Mutational analysis of a minibinder against glycine cleavage system H protein

The target is the lipoyl-binding domain of glycine cleavage system H protein from Herpetosiphon aurantiacus.

Target sequence: SAVVGITEHAQRELGDVVFVELPDVGKSFEVGEPFGTVESVKAVSEIYAPLSGEITEINNEVVDSPELVNEDPYGEGWLAKFS

Starting binder sequence: SNLYNYSPEELEILAKVEENMAEIRLLVLEIRKKFKGSKNEKKIRKRAKAIIKKAVKIRRKALAKPEEKLIEKLKVLIVLLKKIKN

Predicted complex (target, then binder):
């Protein structure tokens, strides 16, 4: 299983994140397949599955408060969990 | 890969779509900053989120098939965001 998020370096390069879209729990993806989208004032970025598997959890806090990706990328700013 | 196949007219439409999207993203950020800590913060952010979600869908349609009408739809969303901010 894995917890997927955006690194400190990546969030710095993206700039202020204003929109996050994530799939429903239960959806499956192949490694390298885009599963979500992050949009900042500077860029649009697809988020790619790090392994083949099923989404077991989504961080709804980040969907409601996208700045968490910038403020706390390794803590509250996680995006999805895969199994 | 890195290649696209748009006509010059389609590229002009997409440029305007991206300009409007950039303004929408900035307005969402400005709303977040203006209303941080306010009594109605959660309600206001929910309204802004719904608007940018619609804008994102419009951009996706434009990338698939650039059409002038999509520029106008984004302009309506910009007006709505400006009303929220003010």
């Amino acid at each position: 299983s894995a917890v997927v998020g955006i690194t400190e370096h990546a969030q710095r390069e993206l700039g202020d994140v204003v929109f996050v879209e994530l799939p429903d729990v239960g959806k499956s993806f192949e490694v390298g397949e885009p599963f979500g989208t992050v949009e900042s004032v500077k860029a649009v970025s697809e988020i790619y599955a790090p392994l083949s598997g099923e989404i077991t959890e989504i961080n709804n806090e980040v969907v409601d408060s996208p700045e968490l990706v910038n403020e706390d990328p390794y803590g509250e700013g996680w995006l999805a969990k895969f199994s | 890969s890195n290649l696209y196949n748009y006509s010059p007219e389609e590229l002009e439409i997409l440029a305007k779509v991206e300009e409007n999207m950039a303004e929408i993203r900035l307005l969402v950020l400005e709303i977040r900053k203006k209303f941080k800590g306010s009594k109605n913060e959660k309600k206001i952010r929910k309204r802004a989120k719904a608007i940018i979600k619609k804008a994102v869908k419009i951009r996706r349609k434009a990338l698939a098939k650039p059409e002038e009408k999509l520029i106008e739809k984004l302009k309506v969303l910009i007006v709505l965001l400006k009303k929220i901010k003010n």

All structures and mutation effects described here are computational predictions, not measurements.

1. The complex formed by the target and the binder bearing Lys49Arg and Glu72Pro is predicted to be tighter than the starting complex. In binder helix 2, Lys49 lies against target Val63 and pairs with Asp64. Arginine keeps Val63 but trades the salt bridge for packing on target Phe19 and a hydrogen bond to the Val20 backbone. Its flat guanidinium group suits both roles and plausibly explains the gain, although Pro72, off the interface in binder helix 3, may contribute. This mutant becomes the incumbent.

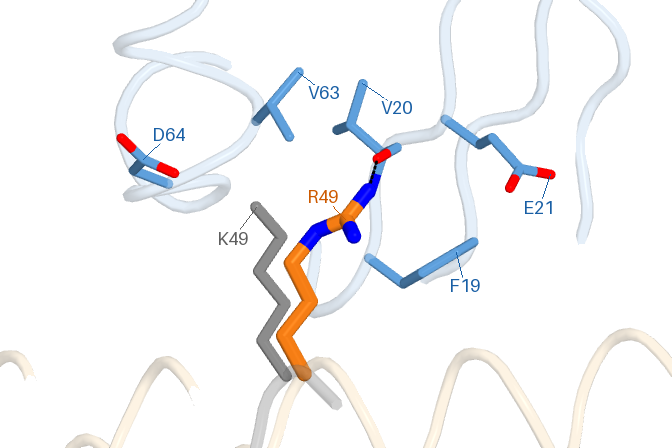
Lys49Arg, with the old side chain in gray, the new in orange, and target Phe19, Val20, Val63 and Asp64 in blue. Throughout, dashed lines are the polar contacts of just the one model drawn; only those that persist from model to model count as bonds in the text.

2. The Arg25Ile/Arg45Ser mutant has far lower predicted affinity than the incumbent. Arg25, in binder helix 1, rests on target Val18 and pairs with Glu39, while Arg45, in binder helix 2, pairs with target Glu67. The mutant cannot be placed reliably, perhaps because neither replacement can form a salt bridge, and it is discarded.

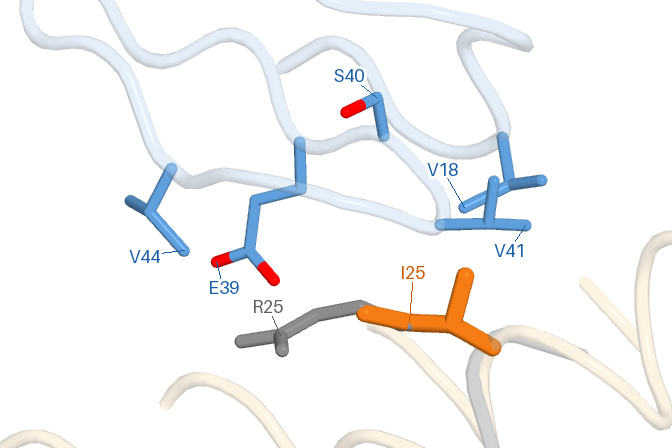
Arg25Ile superposed on the earlier pose, beside target Val18, Glu39 and Val41.

3. In the predictions, Leu29Phe with Val56Leu appears to compromise binding severely. Binder Leu29 sits against target Asp16, Val18 and Val41, and binder Val56 against target Phe19. Both replacements remain hydrophobic but are larger, so the lack of a dependable pose may reflect crowding at either site. The incumbent stands.

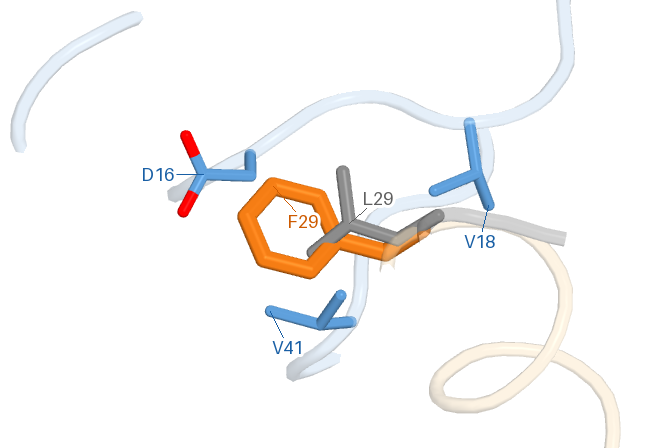
Leu29Phe with target Asp16, Val18 and Val41.

4. The model suggests that Arg25Phe with Arg45Val leaves affinity much lower than before. The salt bridges to target Glu39 and Glu67 are again removed, and no clear binding mode emerges. Hydrophobic side chains seem poor substitutes when both charges go at once. Neither mutation is kept.

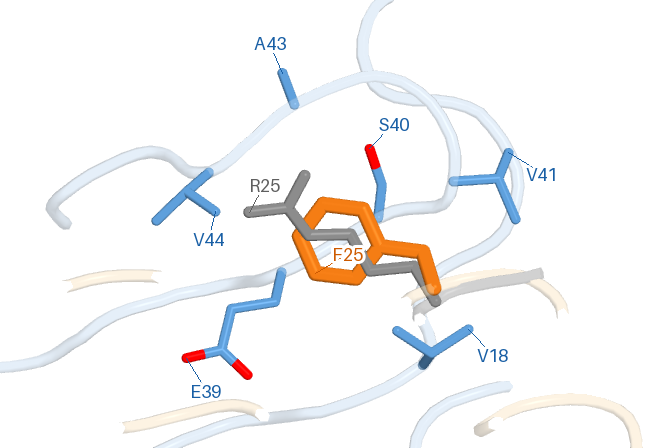
Arg25Phe near target Val18, Glu39 and Val41.

5. With Leu29Ala and Arg32Phe, the complex is expected to be far looser than with the incumbent. Binder Arg32 hydrogen-bonds to the target Val17 backbone and pairs with Glu67. Phenylalanine can do neither, and alanine removes most of the binder Leu29 side chain that covers target Val18 and Val41. The rejected mutant's pose is too uncertain to show which loss matters.

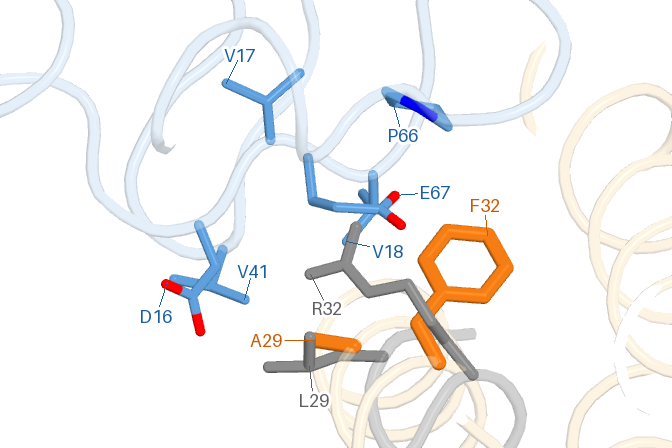
Arg32Phe and Leu29Ala with target Val17, Val18, Val41 and Glu67.

6. For the Leu29Trp/Arg59Ile mutant, computed affinity is far below the incumbent's. Binder Arg59 only grazes target Val44, whereas Leu29 is well engaged, so a poorly fitting indole at position 29 is the likelier cause. No trustworthy pose is available to confirm this, and the pair is dropped.

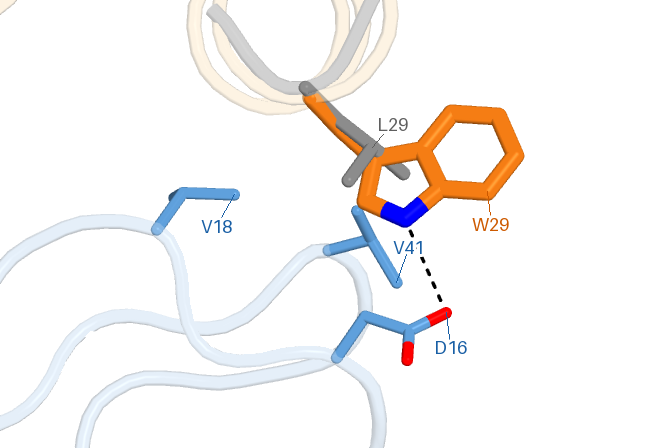
Leu29Trp beside target Asp16, Val18 and Val41.

7. As modelled, Arg25Val with Arg60Tyr appears to weaken binding greatly. In the incumbent, which is retained, binder Arg60 pairs with target Glu21 and hydrogen-bonds to Thr37. Replacing it along with Arg25 deprives two target strand glutamates, Glu21 and Glu39, of their partners, which may explain why the mutant has no well-defined placement.

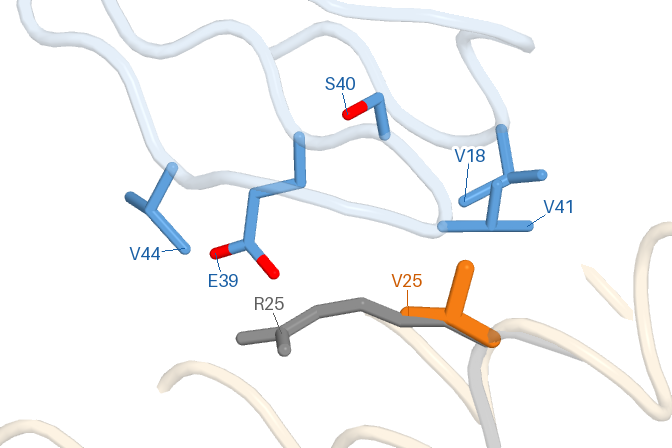
Arg25Val superposed on the earlier pose, near target Val18, Glu39 and Val41.

8. The model suggests that Glu30Lys with Ala55Gly leaves affinity higher than before. Neither binder position makes a persistent target contact before or after mutation, so contacts do not explain the gain. A more positive binder might suit this acidic surface, but that is conjecture. Both mutations join Lys49Arg and Glu72Pro in the incumbent.

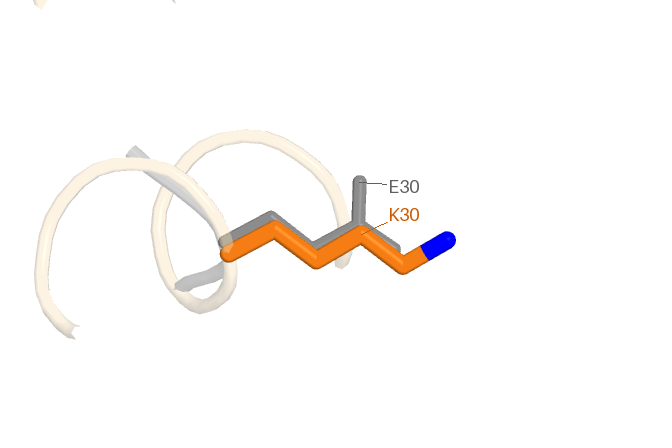
Glu30Lys, with no target residue near enough to be drawn.

9. The complex bearing Met21Lys and Arg25Leu is predicted to be about as tight as the incumbent's. Binder Leu25 packs against target Val18 and Val41 but cannot pair with Glu39. Binder Lys21 takes over that salt bridge, where methionine made only glancing contact. Elsewhere, binder Leu26 replaces Leu29 against target Val41, binder Arg45 gains a hydrogen bond to the target Asp64 backbone, and binder Arg60 loses its bond to target Thr37. The two new residues seem to share Arg25's packing and charge roles without net benefit, and the incumbent stays.

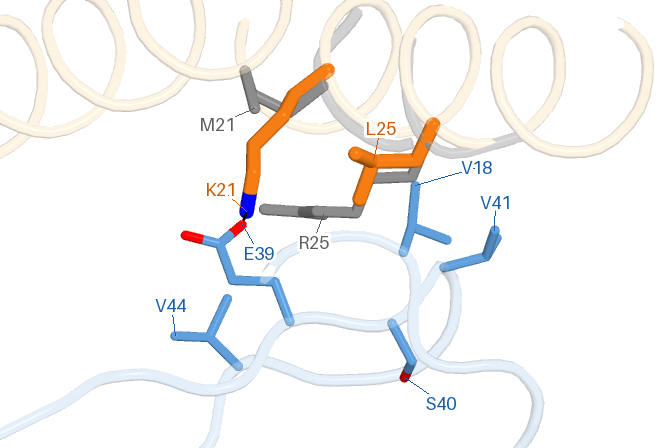
Arg25Leu and Met21Lys with target Val18, Glu39 and Val41.

10. The Val28Arg/Arg49Phe mutant has much lower predicted affinity than the incumbent. A long, charged side chain replaces binder Val28 against hydrophobic target Val18, and the ring at binder position 49 cannot hydrogen-bond to the target Val20 backbone. Either could account for the absence of a credible pose, and neither is carried forward.

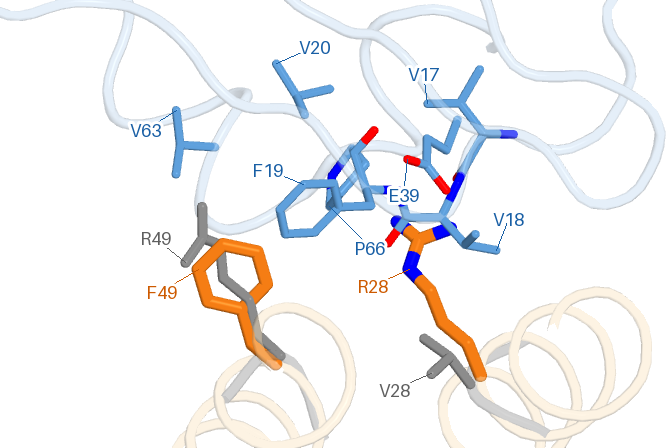
Arg49Phe and Val28Arg superposed on the earlier pose, with target Val18, Phe19, Val20 and Val63.

11. In the calculations, Arg25Tyr with Leu29Val appears to impair binding severely. Tyrosine removes the charge facing target Glu39, and the shorter, branched valine may not reach across target Asp16, Val18 and Val41 as leucine does. The bound arrangement is unresolved, and the mutant is set aside.

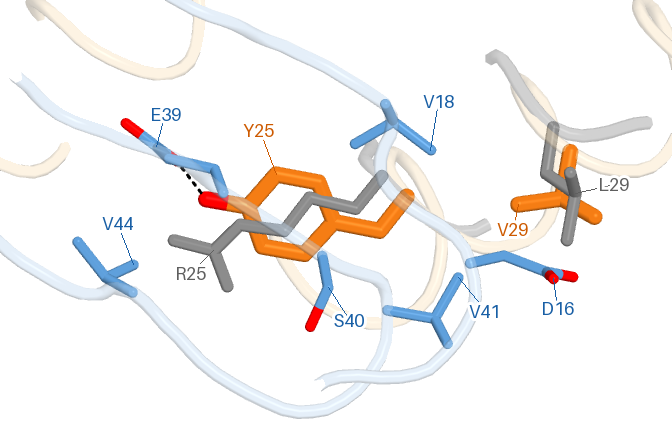
Arg25Tyr and Leu29Val beside target Asp16, Val18, Glu39 and Val41.

12. The model suggests that Leu26Lys with Ile52Tyr leaves affinity far lower than before. Binder Ile52 contacts target Phe19, while tyrosine also reaches Val18 and hydrogen-bonds to Glu39. Binder position 26 loses its faint contact with target Val41, which binder Arg25 now packs against. However, binder Val28 leaves target Val18, and binder Arg60 loses its bond to target Thr37. The larger ring may gain contacts at the expense of the surrounding fit, although Lys26 could share responsibility. The incumbent is unchanged.

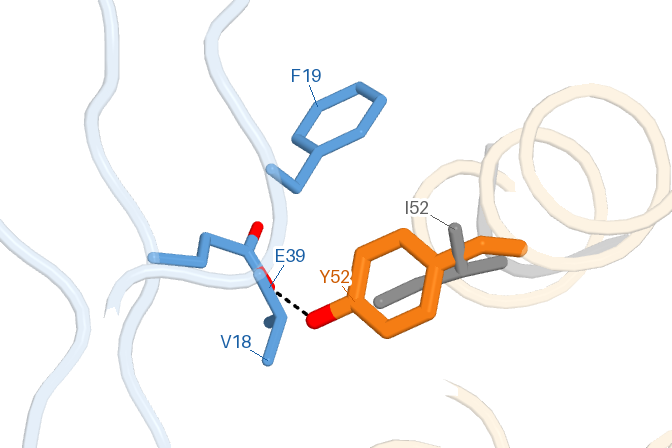
Ile52Tyr with target Val18, Phe19 and Glu39.

13. The binder bearing Arg25Lys and Leu29Gly is expected to form a far looser complex than the incumbent. Lysine preserves the charge facing target Glu39, but glycine removes the side chain covering target Val18 and Val41 and tends to destabilize helices. Glycine is thus the stronger suspect, though no reliable pose supports the inference. The mutant is rejected.

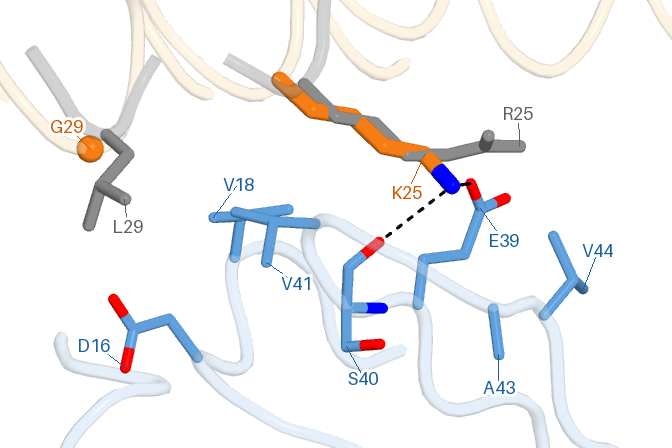
Arg25Lys and Leu29Gly near target Asp16, Val18, Glu39 and Val41.

14. For the Leu26Lys/Arg32Leu mutant, modelled affinity falls far below the incumbent's. Binder Leu32 gives up arginine's bonds to target Val17 and Glu67 and only brushes Val18, Pro66 and Glu67. Binder position 26 remains marginal to target Val41, and a new salt bridge from binder Lys36 to target Glu71 does not compensate. Losing polar contacts without gaining firm packing may be the cause, but Leu26Lys, shared with mutant 12, cannot be excluded. Both mutations are dropped.

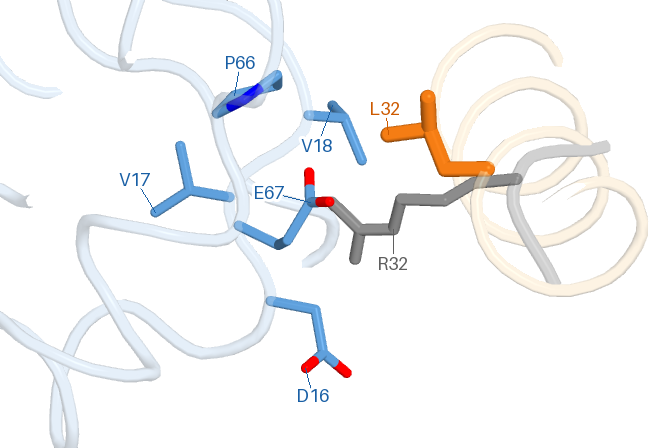
Arg32Leu with target Val17, Val18, Pro66 and Glu67.

15. In the predictions, Leu29Phe with Arg49Val appears to reduce binding sharply. Valine cannot reproduce binder Arg49's hydrogen bond to target Val20 and is probably too short to reach Phe19, while phenylalanine again adds bulk at binder position 29. No convincing pose results, and the incumbent remains.

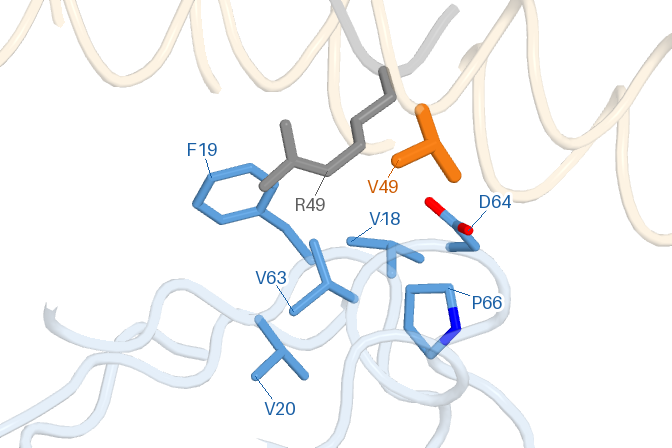
Arg49Val beside target Phe19, Val20 and Val63.

16. The model suggests that Leu3Asn with Arg32Tyr leaves affinity much higher than before. Binder Tyr32 exchanges arginine's bonds to target Val17 and Glu67 for packing against Val18 and Pro66. Binder Lys36 now pairs with target Glu71, and binder Arg45 gains contact with target Ser65 and a hydrogen bond to the Asp64 backbone. Aromatic rings pack well against proline, and this one plausibly fills a site that leucine only skims. Asn3, in a binder loop, has no lasting target contact, but its effect is not tested separately. The incumbent takes on both mutations.

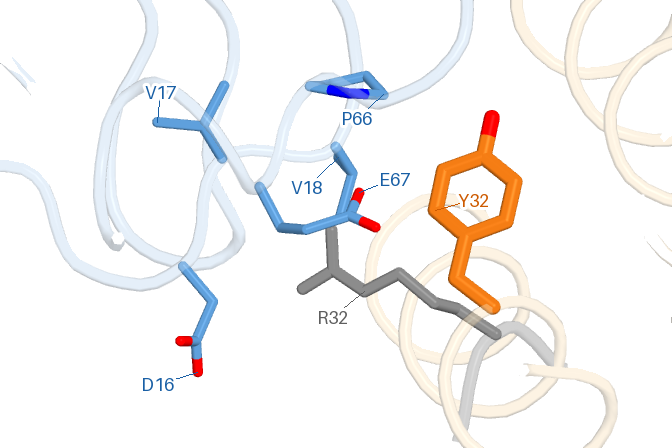
Arg32Tyr with target Val17, Val18, Pro66 and Glu67.

17. The complex bearing Tyr32Phe and Arg49Lys is predicted to be looser than the incumbent's. Binder Phe32 retains the packing on target Val18 and Pro66. Binder Lys49 keeps target Val63 and returns to Asp64, giving up Phe19 and the Val20 backbone. This reversal of the contacts in mutant 1 supports a preference for arginine, although loss of the tyrosine hydroxyl may also count. Neither mutation is adopted.

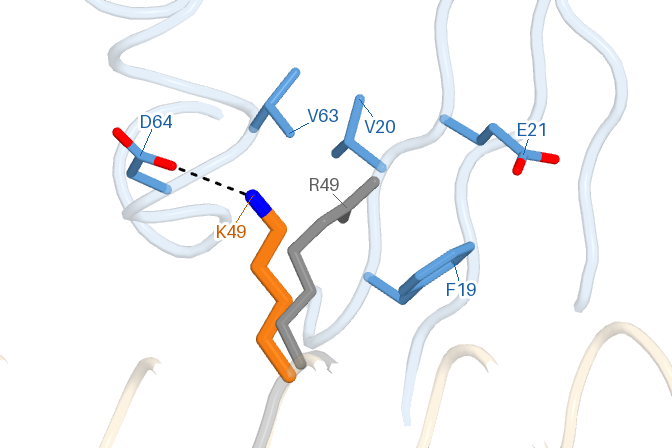
Arg49Lys near target Phe19, Val20, Val63 and Asp64.

18. The Arg25Leu/Lys53Ala mutant has far lower computed affinity than the incumbent. Unlike mutant 9, it has no Lys21 to take over the salt bridge to target Glu39, and alanine also removes the long side chain that binder Lys53 lays against target Phe19. Either loss could explain its uncertain placement, and it is discarded.

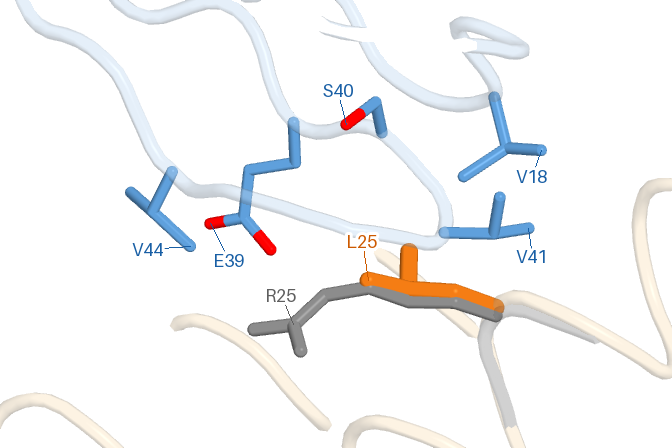
Arg25Leu superposed on the earlier pose, with target Val18, Glu39 and Val41.

The best design is mutant 16, which carries Leu3Asn, Glu30Lys, Arg32Tyr, Lys49Arg, Ala55Gly and Glu72Pro. Its interface is modelled with confidence, and it is predicted to bind far better than the starting design.

Final binder sequence: SNNYNYSPEELEILAKVEENMAEIRLLVLKIYKKFKGSKNEKKIRKRARAIIKKGVKIRRKALAKPEEKLIPKLKVLIVLLKKIKN

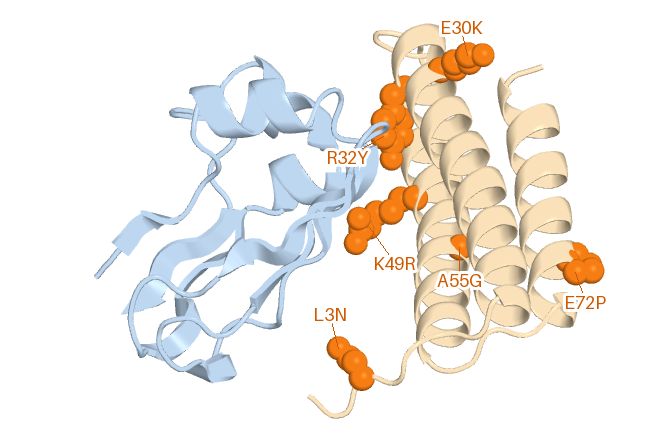
The final complex, with the target in pale blue, the binder in pale orange and side chains that differ from the start as orange spheres.

The predictions favor a binder that covers target Val18 and Phe19 with closely fitting side chains. In binder helix 1, Val28 and Leu29 rest on target Val18, and an aromatic residue at position 32, tyrosine in the best design, spans target Val18 and Pro66. In binder helix 2, Ile52, Lys53 and Val56 gather around target Phe19, together with an arginine at position 49 that also bonds to the target Val20 backbone.

Around this core, the predictions favor positive partners for the target's glutamates: binder Arg25 for Glu39, Lys36 for Glu71, Arg45 for Glu67 and Arg60 for Glu21. A lysine at binder position 21 can apparently supply the first of these charges instead.

They disfavor leaving target Glu39 unpaired, enlarging or shrinking binder Leu29, and replacing binder Arg49. Charge at binder position 26 or 28, leucine at 32 and a bulky ring at 52 also accompany large predicted losses. Because every mutant carries two mutations, these preferences for individual positions remain inferences.